Q: The target is a MobA-like NTP transferase domain-containing protein from Anaerocolumna: MKTVGLIVESEPLLFYKNATVIENFIHILKKAEVNLIVVVLGSHKKQIESLFNNKKVITIYNPGTTGSDLMSNVREGLRKILYIQNGEQKDELPYEALFILPGDRSTVTPSVLVKEQLLMKYCDAKILFPTLQGKKKYPPLIRFNILQDICDYNGGDGLEGALAQFEEETVYMEVCD

The starting antibody Fv, numbered sequentially along each chain, is: VH: QVQLVQSGAEVKKPGSSVKVSCKASGGTFSDSLFSWVRQAPGQGLEWMGWIIPAYSLKNYAQKFQGRVIITADESSNTAYMELNSLKSEDTAVYYCAKPEPRPPGSRRPYPGMASDIWGQGTMVTVSS VL: DIVLTQTPLSLPVSLGDQASISCRSSQSVLHSSGNNYLHWYLQKPGQSPKLLIYKVSNRFSGVPDRFSGSGSGTDFTLKISRVEAEDLGVYFCSQVSPSLTITFGAGTKLELK

A: All structures and binding outcomes here are computed predictions, not measurements.

Q: The first design has S to I at light position 33, where serine shares a backbone hydrogen bond with target E168. Is weaker binding predicted?

A: No, comparable binding is predicted, so the starting sequence remains the working design. Isoleucine rests against target A125 and V171 in a shifted pose, and this packing may just offset the lost bond.

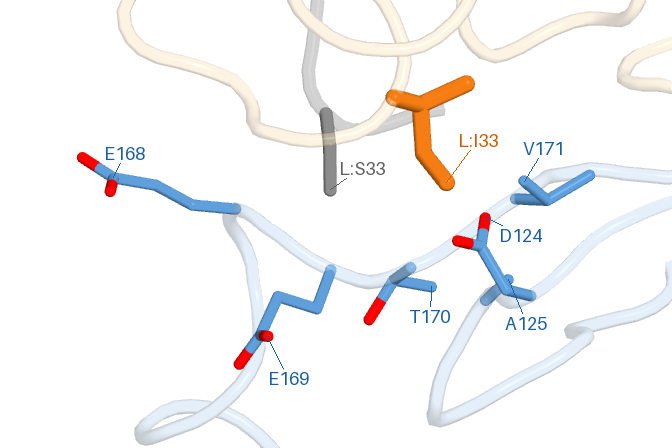
S to I at light position 33 is shown near target A125, E168 and V171, with the old side chain gray, the new orange and the target blue. Here and below, any dashes link polar atoms that lie close in one sampled model; the text follows the consensus of the predictions, so the two can differ.

Q: Heavy D31 forms a salt bridge with target K121, and heavy Y55 touches target V114. Does combining D to Y at position 31 with Y to F at position 55 sacrifice modelled binding strength?

A: No, predicted strength is preserved, though neither mutation is kept. The pose shifts, with heavy Y31 meeting target L118 and making a backbone hydrogen bond to Y122, while heavy F55 touches target V114 and K115. These contacts may compensate for the salt bridge.

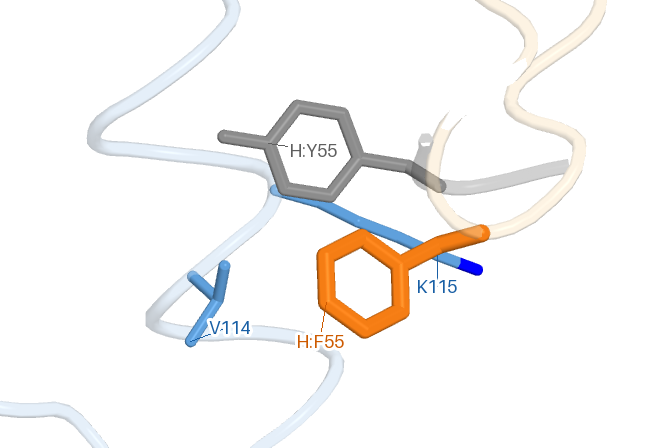
Y to F at heavy position 55 appears beside target V114 and K115, with the old binder overlaid on the new pose.

Q: Heavy P101, in CDR-H3, lies against target Y122. Is P to I at position 101 an upgrade?

A: No, it is a large predicted downgrade, and proline stays. No reliable pose emerges. Proline's ring restricts the backbone, so it may hold the loop in shape against target Y122.

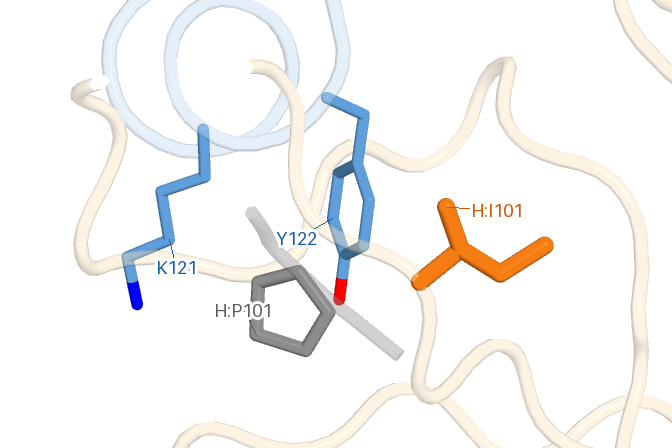
P to I at heavy position 101 is overlaid on the earlier pose beside target K121 and Y122.

Q: Heavy Y55 touches target V114, while heavy Y110 spans target K121 through D124 and hydrogen-bonds to R143. Can Y to R at position 55 with Y to F at position 110 be regarded as beneficial?

A: No, the pair is predicted to be highly detrimental and is dropped. The binder cannot be placed with confidence. A charge beside nonpolar target V114 may be unfavorable, but the two mutations cannot be separated.

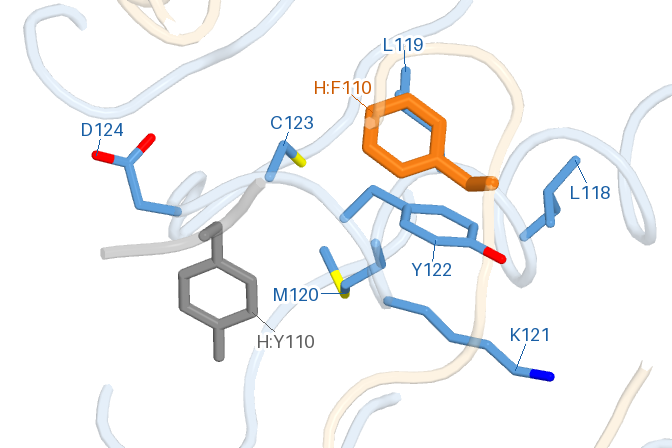
Y to F at heavy position 110 is overlaid on the earlier pose beside target L118 through D124.

Q: What is the expected effect of replacing that same tyrosine alone, with Y to T at heavy position 110?

A: It is expected to enhance binding, and it joins the working design. Threonine gives up target K121 and R143 but hydrogen-bonds to D124 through both backbone and side chain. The pose shifts, bringing heavy W50 onto target L119 and heavy I52 onto target Y122. A short hydroxyl side chain seems to suit the target's aspartate.

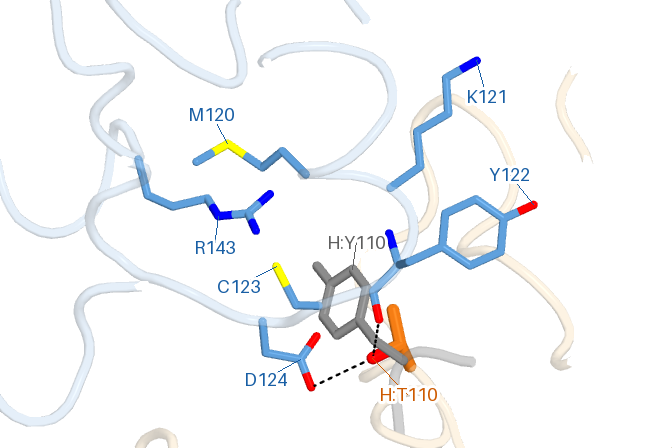
Y to T at heavy position 110 is shown with target Y122, C123, D124 and R143.

Q: Heavy I52 now touches target Y122, and heavy R107 grazes target P94. Would predicted binding be better or worse after I to E at position 52 and R to H at position 107?

A: Far worse, by prediction, so both are discarded. In a shifted pose, heavy E52 meets target L118, heavy H107 meets target N145, and heavy D31 loses its salt bridge and other contacts. A carboxylate against leucine is plausibly costly, though neither mutation is isolated.

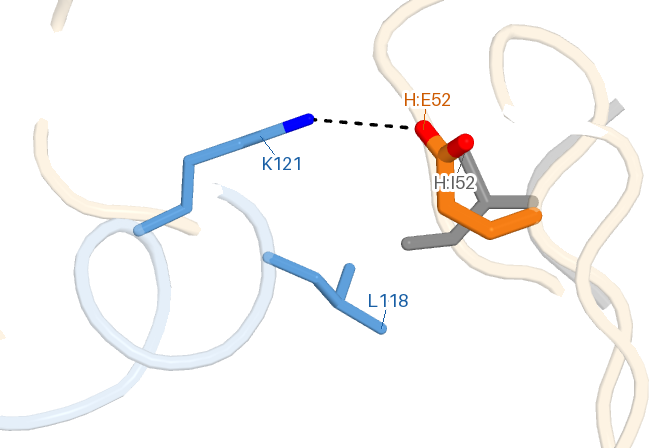
I to E at heavy position 52 appears beside target L118 and K121, with the old binder overlaid on the new pose.

Q: In the working design, heavy D31 touches target L118, pairs with K121 and makes a backbone hydrogen bond to Y122. Is weaker binding expected from D to M at position 31?

A: Yes, much weaker binding is predicted, and aspartate stays. There is no dependable pose to inspect. Losing the salt bridge may contribute, but tyrosine is tolerated here in the earlier paired design, so charge alone is an incomplete explanation.

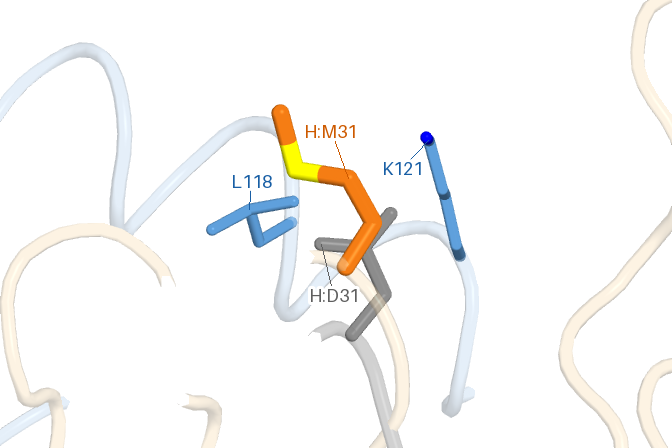
D to M at heavy position 31 is shown with target L118 and K121.

Q: Heavy A54 only brushes target L118, as heavy G105 does target E96. Does A to L at position 54 with G to D at position 105 sacrifice modelled strength?

A: Yes, predicted strength falls, and neither is kept. Leucine settles against target L118, but heavy D31 loses its own contact there, and the new aspartate sits near target E96. Crowding or charge repulsion could be responsible.

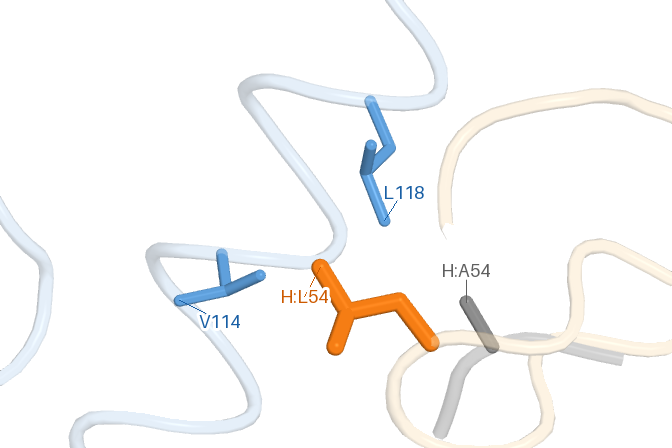
A to L at heavy position 54 is shown with target V114 and L118.

Q: Light L100, in CDR-L3, sits against target L119 and V171. Is L to V at position 100 an upgrade?

A: No, it is a predicted sideways move, so leucine remains. The shorter valine keeps target L119 but no longer packs against V171, suggesting that leucine gains little from that contact.

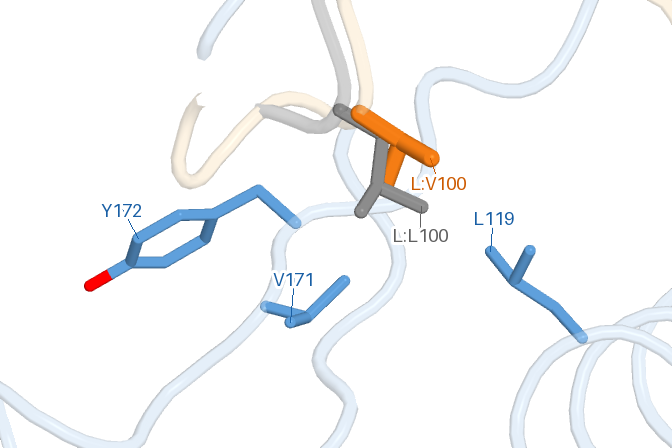
L to V at light position 100 is shown with target L119, V171 and Y172.

Q: Light H31 rests on target E168, and light S99 scarcely reaches target Y172. Can H to N at position 31 with S to Y at position 99 be regarded as beneficial?

A: Yes, the pair is predicted to help, and both enter the working design. Asparagine only skims target E168 and E169, while light Y99 and P98 now pack against target Y172. Covering that aromatic strand residue is a plausible reason, though neither mutation can take sole credit.

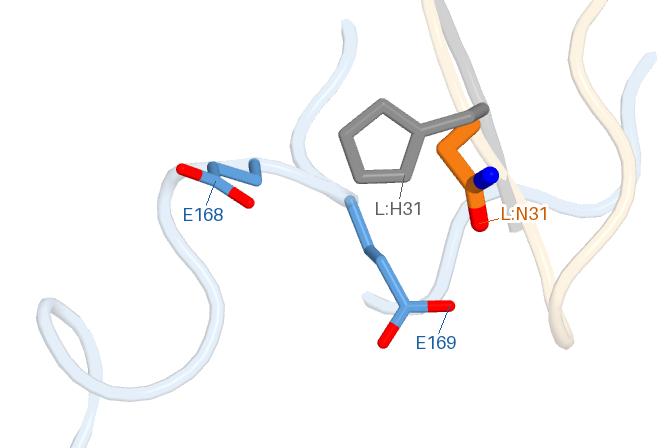
H to N at light position 31 is shown with target E168 and E169.

Q: Light L100 still contacts target L119 and V171. What is the expected effect of L to F at position 100?

A: It is expected to enhance binding and is carried forward. Phenylalanine keeps both contacts and adds target C123 and L128, while heavy I52 gains target L118. The larger ring probably fills a hydrophobic space between the target's helix and strands that leucine and valine leave open.

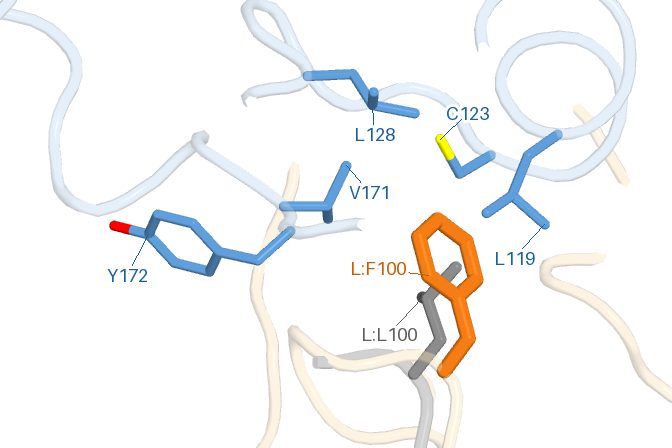
L to F at light position 100 is shown with target L119, C123, L128 and V171.

Q: Heavy Y55 now lies along target S111, V114 and K115. Would predicted binding be better or worse after Y to L at heavy position 55, together with F to L at light position 100 in that hydrophobic space?

A: Worse, according to the prediction, so both aromatics stay. Heavy L55 keeps the same partners, but light L100 loses target C123 and L128, and light Y37 loses a hydrogen bond to target D124. Given the previous design, removing phenylalanine likely contributes; the heavy mutation's share is unclear.

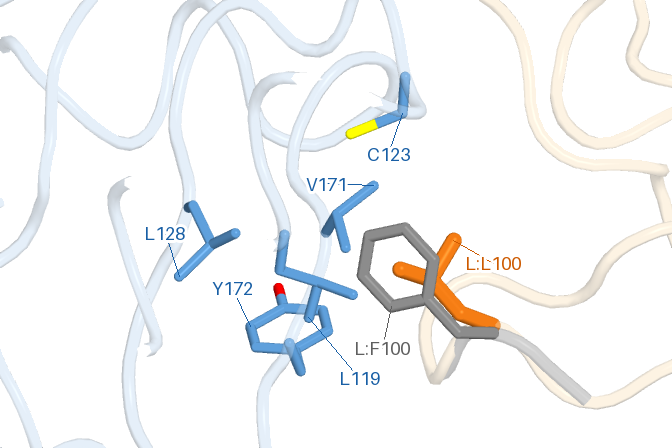
F to L at light position 100 is shown with target L119, C123, L128 and V171.

Q: Heavy S32 makes only glancing contact with target Y122. Is weaker binding expected from S to N at position 32?

A: No, similar binding is predicted, and serine stays. Asparagine is just as marginal a contact, which probably explains why the swap matters little.

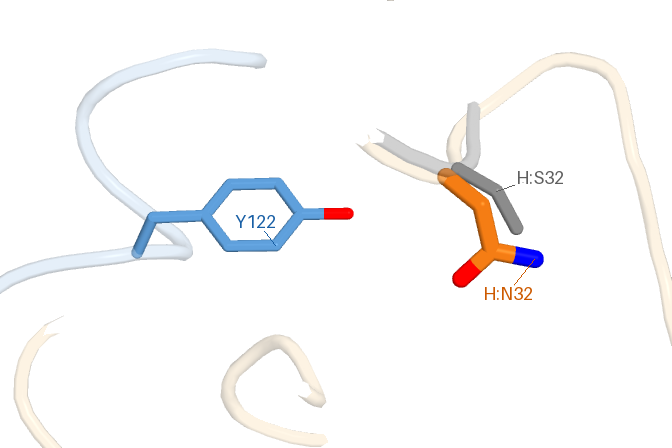
S to N at heavy position 32 is shown with target Y122.

Q: Heavy L57, in CDR-H2, leans on target K115. Does L to F at position 57 sacrifice predicted strength?

A: No, modelled strength is preserved, and the working design is unchanged. The ring adds target L119 and M173, but heavy I52 loses target Y122 and heavy Y55 loses target K115. The gains and losses may cancel.

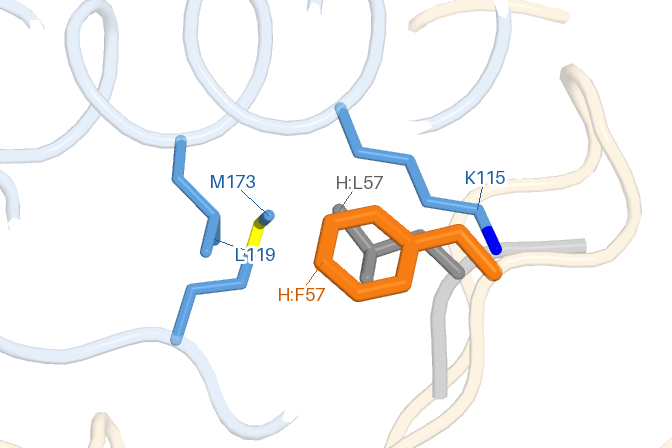
L to F at heavy position 57 is shown with target K115, L119 and M173.

Q: Which design comes out best overall?

A: The one with Y to T at heavy position 110 and, in the light chain, H to N at position 31, S to Y at position 99 and L to F at position 100. It is predicted to bind far better than the start, with a confidently modelled interface.

Its sequence is: VH: QVQLVQSGAEVKKPGSSVKVSCKASGGTFSDSLFSWVRQAPGQGLEWMGWIIPAYSLKNYAQKFQGRVIITADESSNTAYMELNSLKSEDTAVYYCAKPEPRPPGSRRPTPGMASDIWGQGTMVTVSS VL: DIVLTQTPLSLPVSLGDQASISCRSSQSVLNSSGNNYLHWYLQKPGQSPKLLIYKVSNRFSGVPDRFSGSGSGTDFTLKISRVEAEDLGVYFCSQVSPYFTITFGAGTKLELK

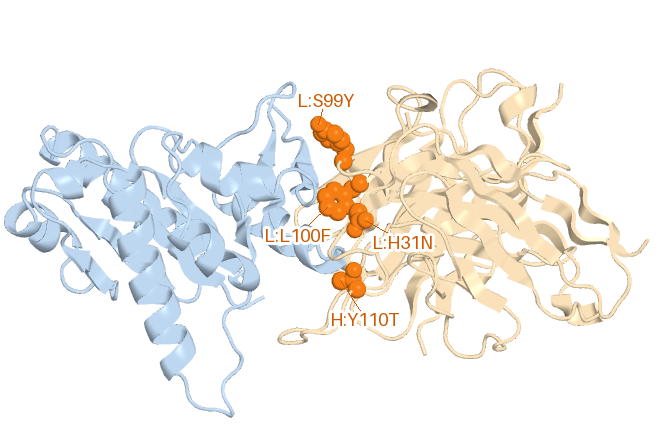
The whole final complex is shown with the target pale blue, the binder pale orange and the side chains that differ from the start as orange spheres.

Q: What does this target want from a binder?

A: The predictions favor nonpolar side chains around target Y122, supplied by heavy L33, I52, P99, P101 and M113. Beside it, target D124 takes polar partners: a small hydroxyl at heavy 110, hydrogen bonds from light S32 and Y37, and salt bridges from heavy R102 and light K55. They also favor phenylalanine at light 100, reaching target L119, C123, L128 and V171, and tyrosine at light 99 against target Y172, in combination with light N31.

The predictions argue for keeping heavy P101 and D31 and, less certainly because the mutations come in pairs, for avoiding charge at heavy 52 and 55, or bulk at heavy 54 together with an acid at heavy 105. Extra hydrophobic contact at light 33 or heavy 57 comes with losses elsewhere and brings no predicted gain.